Design review of a minibinder against Nocardia inositol-phosphate phosphatase

Target sequence: MFGSAAFDLVCVADGRTDGCVILSNNPWDIAAGTVIVRESGGVVLDSDGSTHDIGSRHTIAGNGLTAKELVALVGLAQRESTQ

Starting binder: MKFQVSKDIFVDIDLDLDEDRITVIISRKEGGRTRNIKLILLDSNVDDRFVDKLIEQLKSVFSLSDEVVKILAEMFRYKKEQEAAAAQ

The two are predicted to dock like this:
Amino acid sequence: MFGSAAFDLVCVADGRTDGCVILSNNPWDIAAGTVIVRESGGVVLDSDGSTHDIGSRHTIAGNGLTAKELVALVGLAQRESTQ
Amino acid sequence: MKFQVSKDIFVDIDLDLDEDRITVIISRKEGGRTRNIKLILLDSNVDDRFVDKLIEQLKSVFSLSDEVVKILAEMFRYKKEQEAAAAQ
Repeated sequence: MFGSAAFDLVCVADGRTDGCVILSNNPWDIAAGTVIVRESGGVVLDSDGSTHDIGSRHTIAGNGLTAKELVALVGLAQRESTQ
Repeated sequence: MKFQVSKDIFVDIDLDLDEDRITVIISRKEGGRTRNIKLILLDSNVDDRFVDKLIEQLKSVFSLSDEVVKILAEMFRYKKEQEAAAAQ
């Protein structure tokens, strides 16, 4: 069963969206979607650019270029918020 | 709510209190194709200062109008207030 975050990641995998940022850490929804995005050839990263895993703070998915652009955007916001 | 913020940039913002979700879809026309960036802003684990900085980055990167920025900030603040009231 997929939650709404899993559906958002499926939309990345099928090309309906070029990239997606999810700011929650709901492992049930994220785990299923992450597999599907990676199977489609996309990437799923944390906002610091690391490979997404269960300890990640954010979920950023897309093709390689779009995902890197979103990581830069979200990552800068995250770093500035802790200063 | 749907906004055209420039000739080539469109923004769709939705607040869903039942799903604890703010959804921002930014669409950009680039040489005959449309790029759709979907941002899901979930309030429960997201710090206010981070949200402020994220909105600043979205405004800068996507050239959002002051109107769109204000609406997004107000939606996030309203959602936080509803969560606080419900917790009591």

All structures and binding outcomes here were computed, and only experiments could confirm them.

Step 1. The binder's first helix received tyrosine in place of Arg49, which had hydrogen-bonded to the backbone of target Ser81, and histidine in place of Phe50, which had nestled among target Leu23, His58, Val74, Ala77 and Gln78. Predicted affinity fell sharply, and the starting design remained the running best. Tyr49 took over that pocket, while His50 met target Ala77 and Arg79. The largely nonpolar site probably suited phenylalanine better than this more polar arrangement.

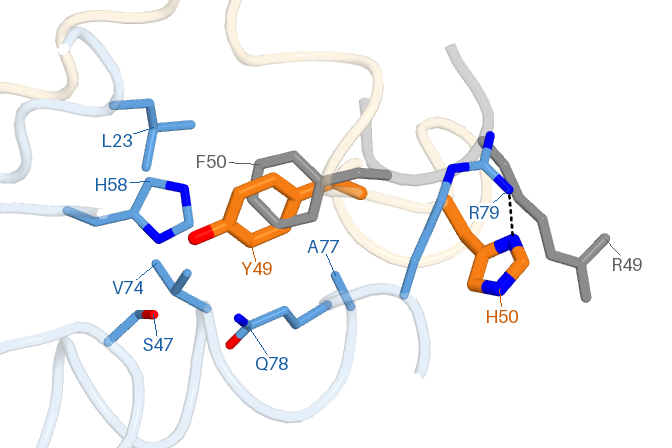
Tyr49 and His50 near target Leu23, His58, Ala77 and Arg79, with old side chains gray, new ones orange and target residues blue. Dashes in these pictures mark polar contacts in a single prediction; the text counts only contacts that most of the models share.

Step 2. Leucine went in place of Ile40, which lay against target Asp8 and paired the fourth strand with the backbone of target Val21 and Leu23, and isoleucine in place of first-helix Phe62, which grazed target Leu73. The variant was far inferior by the score and was dropped. Leu40 reached target Ile22 but lost the backbone bond to Leu23, and Ile62 made no lasting contact. Isoleucine's branching favors strands, so removing it from position 40 may have loosened the pairing.

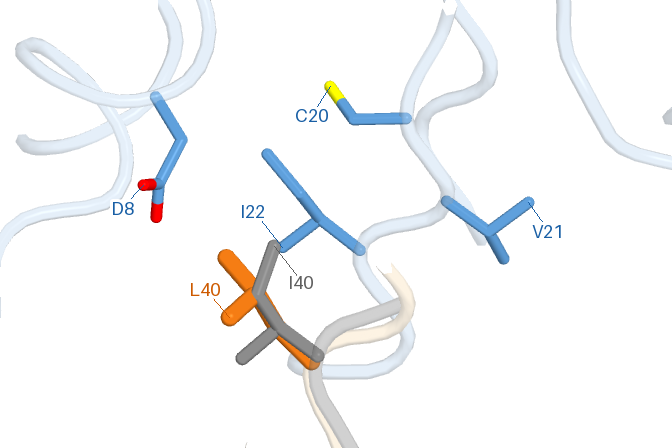
Leucine in place of Ile40, with target Asp8, Val21 and Ile22.

Step 3. At the fourth strand's end, the binder took phenylalanine in place of Leu41, which touched target Leu23, and aspartate in place of loop residue Leu42, which touched target Ser24. By the model, this design was more likely to bind, and it became the running best. Phe41 stayed against Leu23, and Asp42 hydrogen-bonded to Ser24. A polar partner plausibly suited the serine, though neither mutation was tested alone.

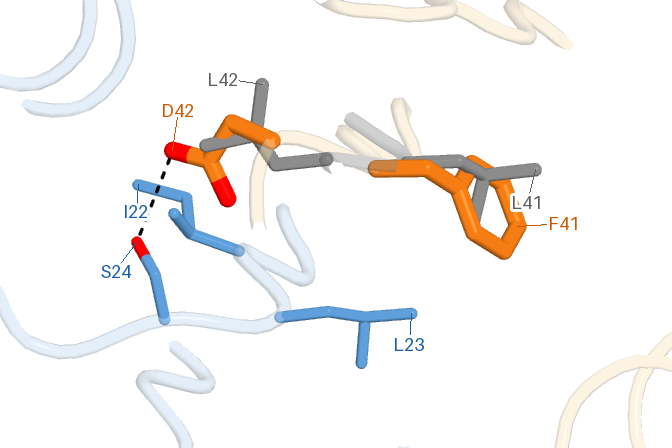
Phe41 and Asp42 in place of leucines, with target Ile22, Leu23 and Ser24.

Step 4. Histidine in place of the pocket residue Phe50 came with arginine in place of Lys53, a helix neighbor lying along target Ala77, Glu80 and Ser81. A steep fall in predicted affinity ruled the pair out. His50 kept only target Gln78, and Arg53 engaged only Ala77. Lost nonpolar packing at position 50 seemed the likelier cause.

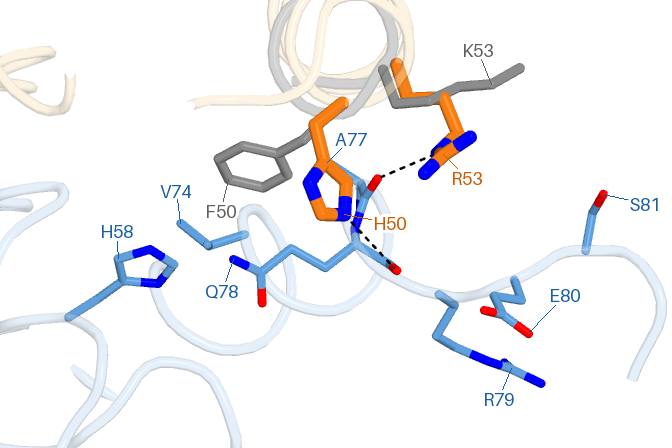
His50 and Arg53 in place of Phe50 and Lys53, with target His58, Ala77 and Gln78.

Step 5. Leucine was tried in place of third-strand Arg21, a partner of target Ser4 and Asp8, with valine in place of fourth-strand Arg35, a partner of target Asp18, Thr66 and Glu69. Predicted affinity barely moved, and both arginines stayed. Leu21 left the interface and Val35 kept only Asp18. Binder Arg28 formed a salt bridge to Glu69, perhaps offsetting the losses.

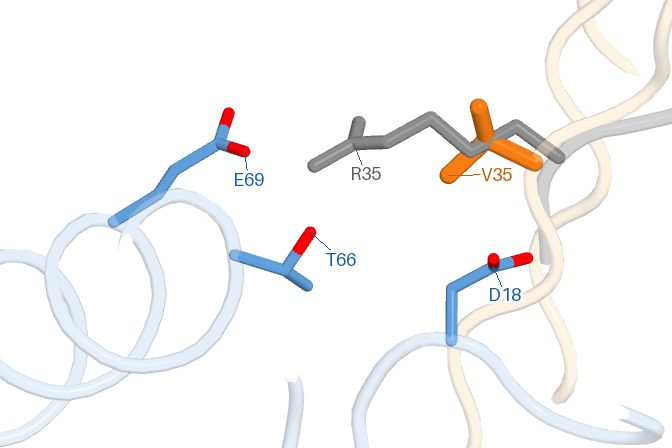
Valine in place of Arg35, with target Asp18, Thr66 and Glu69.

Step 6. The mutations were tyrosine in place of Phe41, beside target Leu23, and leucine in place of Phe50 in the pocket. The result was about level by the score and was not kept. Tyr41 still touched Leu23, while Leu50 reached only target Ala77 and Gln78. This suggested that hydrophobic character at position 50 mattered more than filling the whole site.

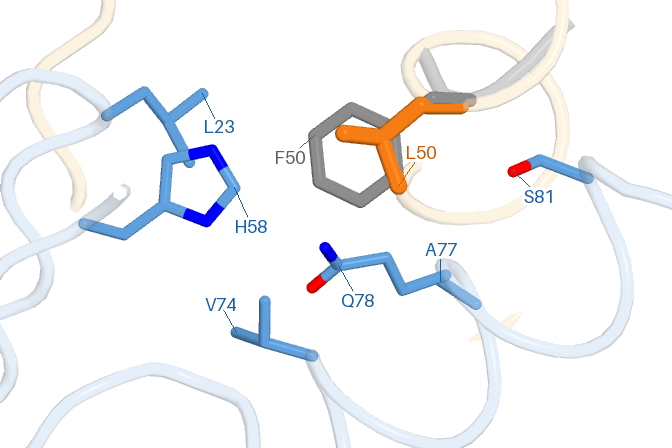
Leucine in place of Phe50, with target Leu23, His58, Val74, Ala77 and Gln78.

Step 7. Glutamate went in place of Asp42, the partner of target Ser24, and isoleucine in place of first-helix Gln57, which rested on target Leu73 and Leu76. The model rated binding about as likely as before, so the running best stood. Glu42 preserved the hydrogen bond, and Ile57 added target Ala77. Binder Leu54 and Leu58 lost some packing, possibly cancelling any gain.

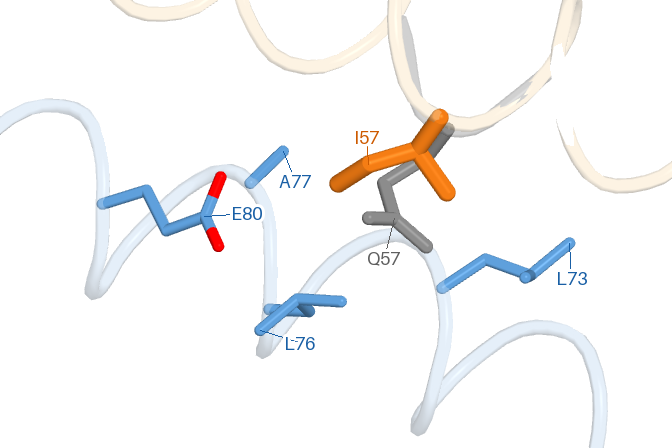
Isoleucine in place of Gln57, with target Leu73, Leu76 and Ala77.

Step 8. Arginine in place of fourth-strand Lys38, which salt-bridged to target Asp8 and paired with the backbone of Gly19 and Val21, accompanied glutamate in place of the pocket's Phe50. This design was inferior by the score and was set aside. Arg38 retained those bonds, whereas Glu50 traded pocket packing for polar links to target Arg57 and His58. These apparently could not replace a buried nonpolar ring.

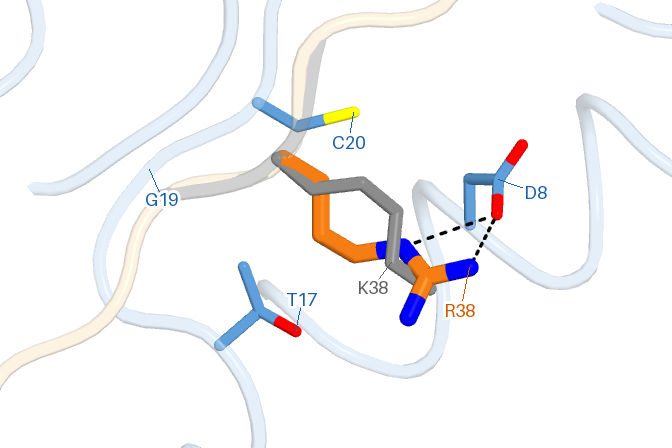
Arginine in place of Lys38, with target Asp8, Thr17, Gly19 and Cys20.

Step 9. The binder took threonine in place of Arg49, then bonded to the backbone of target Glu80 and Ser81, and arginine in place of Lys53, which touched those residues and Ala77. Predicted affinity fell, and neither was carried forward. Thr49 lost touch with the target, and Arg53 held only Ala77. Threonine was probably too short to reach the end of the target's helix.

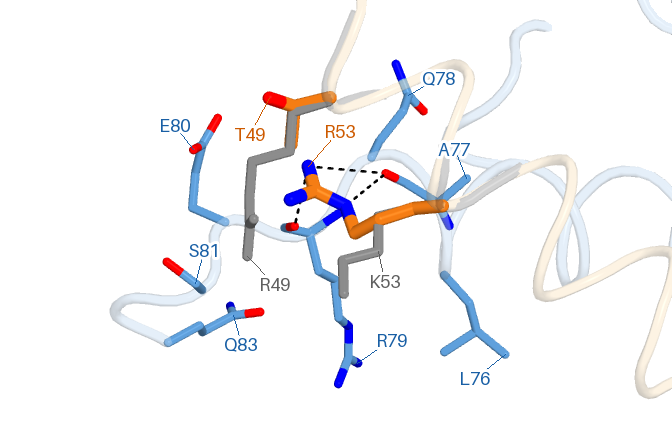
Thr49 and Arg53 in place of Arg49 and Lys53, with target Ala77, Glu80 and Ser81.

Step 10. Late in the first helix, threonine went in place of Leu58, which pressed on target Leu73, and tyrosine in place of Phe62, which only brushed it. Superior by the score, this became the running best. Thr58 skimmed Leu73, Tyr62 lay loosely by target Glu69, Leu70 and Leu73, and binder Asp42 gained hydrogen bonds to the backbone of target Leu23 and Ser24. The faint local contacts did not explain the gain.

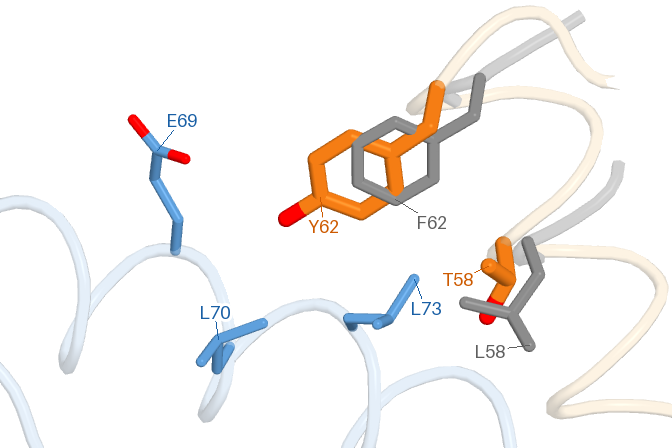
Thr58 and Tyr62 in place of Leu58 and Phe62, with target Glu69, Leu70 and Leu73.

Step 11. Histidine in place of Gln57, which now touched target Leu76 and hydrogen-bonded to Glu80, was paired with tryptophan in place of binder Phe76, a second-helix residue with no stable target contact. Predicted affinity rose, and both entered the running best. His57 kept the glutamine's contacts and also packed against Glu80, while Trp76 stayed off the interface. Either the histidine ring's added surface or an effect within the binder could have contributed.

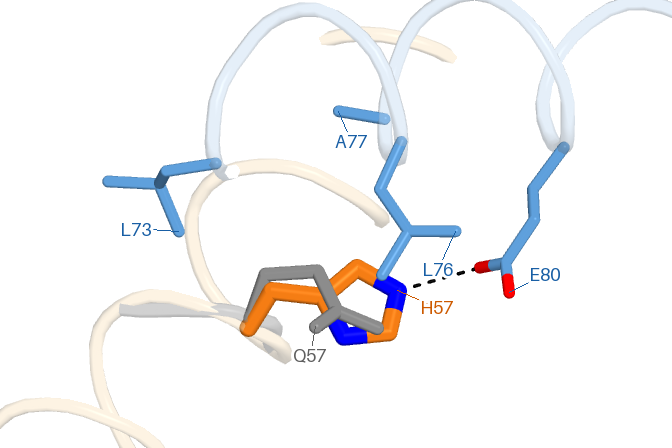
Histidine in place of Gln57, with target Leu76 and Glu80.

Step 12. Aspartate went in place of Lys53, beside target Ala77 and Glu80, and methionine in place of Leu54, which sat among target Leu23, Leu73, Val74 and Ala77. The model judged the variant less likely to bind, and it was discarded. Asp53 put a negative charge near Glu80, Met54 lost Ala77, and binder Arg49 lost hydrogen bonds to the target backbone. Repulsion and poorer packing were both plausible causes.

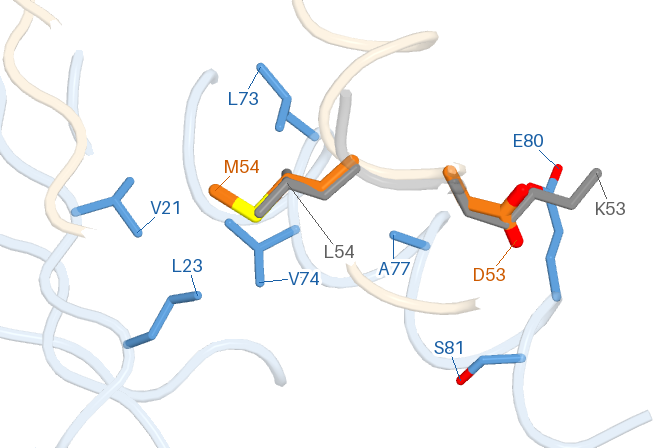
Asp53 and Met54 in place of Lys53 and Leu54, with target Leu23, Val74, Ala77 and Glu80.

Step 13. This step put tryptophan in place of Phe41, on target Leu23, and methionine in place of Lys53, on target Ala77 and Glu80. Predicted affinity declined, leaving the running best unchanged. Both new side chains kept the same partners, but binder Asp42 lost packing on target Ser24, and Arg49 its bond to target Ser81. Extra bulk or the missing positive charge may have unsettled these neighbors.

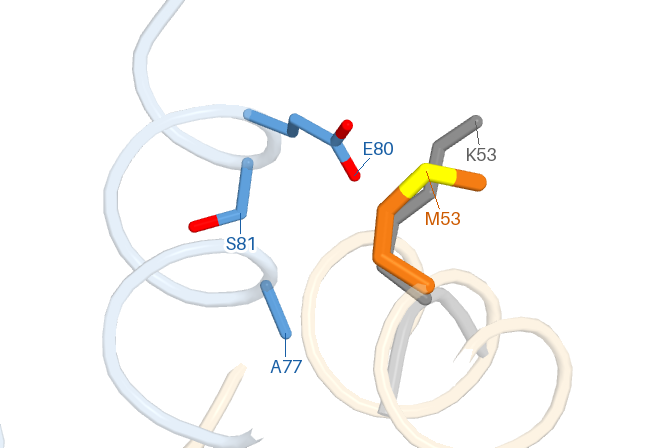
Methionine in place of Lys53, with target Ala77, Glu80 and Ser81.

Step 14. Histidine was tried in place of fourth-strand Ile37, which lightly touched target Gly19, Thr66, Glu69 and Leu70, with isoleucine in place of loop residue Asp43, which lay on target Leu23 and Ser24 and salt-bridged to Arg57. By the model, binding became far less likely, and the pair was rejected. The binder could not be placed reliably, so no new contacts could be read. A polar ring in a tight space or the removed salt bridge might have been responsible.

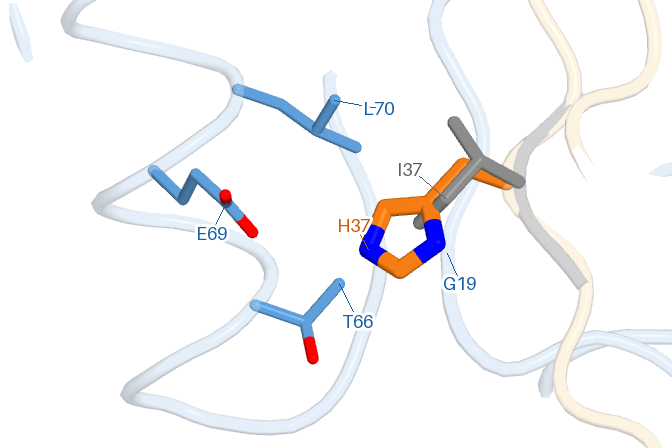
Histidine in place of Ile37, with target Gly19, Thr66, Glu69 and Leu70.

Step 15. Valine went in place of the same lightly engaged Ile37, and glutamate in place of loop residue Asp47, which grazed target Ser81. The score hardly distinguished this from the running best, which was retained. Val37 still brushed target Gly19 and Thr66, and Glu47 found no regular partner. A smaller branched, nonpolar side chain seemed adequate in the strand.

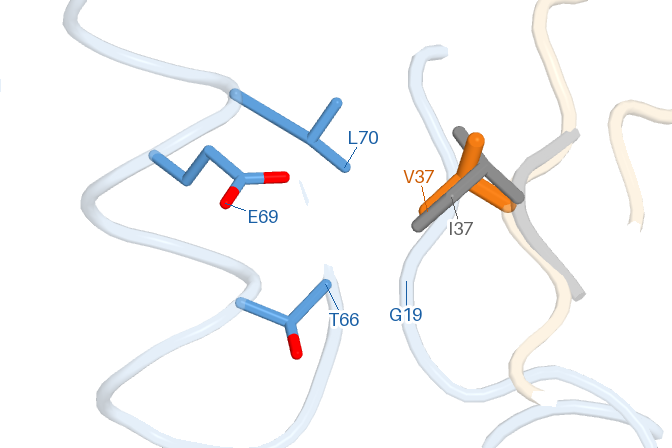
Valine in place of Ile37, with target Gly19, Thr66, Glu69 and Leu70.

Step 16. Arginine in place of Lys53, against target Ala77 and Glu80, came with phenylalanine in place of Tyr62, which by now hydrogen-bonded to target Glu69. Predicted affinity was essentially unchanged, and neither was adopted. Arg53 added a salt bridge to Glu80, while Phe62 lost the hydrogen bond. The effects may have cancelled, or both may have been small.

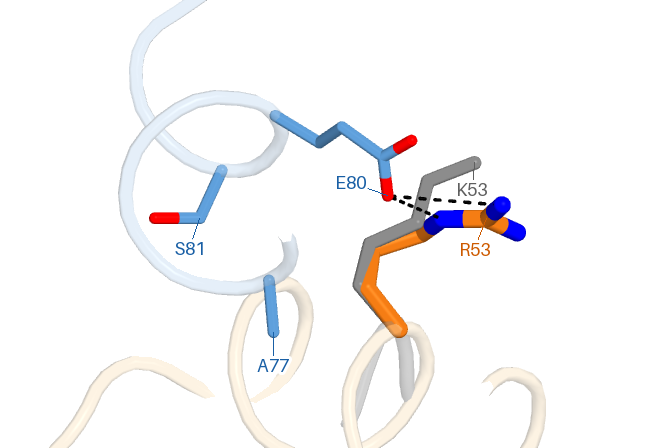
Arginine in place of Lys53, with target Ala77, Glu80 and Ser81.

The best design overall came from step 11 and carried Phe41, Asp42, His57, Thr58, Tyr62 and Trp76. It was far superior to the start by the score, with a confidently predicted interface.

Final binder: MKFQVSKDIFVDIDLDLDEDRITVIISRKEGGRTRNIKLIFDDSNVDDRFVDKLIEHTKSVYSLSDEVVKILAEMWRYKKEQEAAAAQ

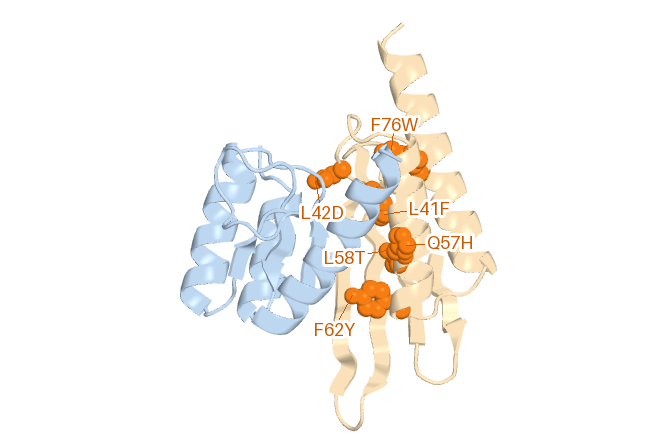
The final complex, with the target pale blue, the binder pale orange and side chains changed from the start as orange spheres.

The predictions favored a binder whose strand, through Asn36, Lys38 and Ile40, paired with the target backbone from Asp18 to Leu23. That strand was suited by branched nonpolar residues at 37 and 40, a positive charge at 38 facing target Asp8, and phenylalanine or tyrosine at 41. Acidic residues at 42 and 43 met target Ser24 and Arg57. On the binder's helix, the favored pattern was hydrophobic side chains at 50 and 54 over target Leu23, Val74 and Ala77, a long arginine at 49, and a positive residue at 53 with histidine at 57 near target Glu80.

Because mutations came in pairs, individual preferences remained inferences. The predictions disfavored designs with a polar or charged residue at 50, leucine at 40, threonine at 49, aspartate or methionine at 53, tryptophan at 41, or histidine at 37 together with the loss of Asp43.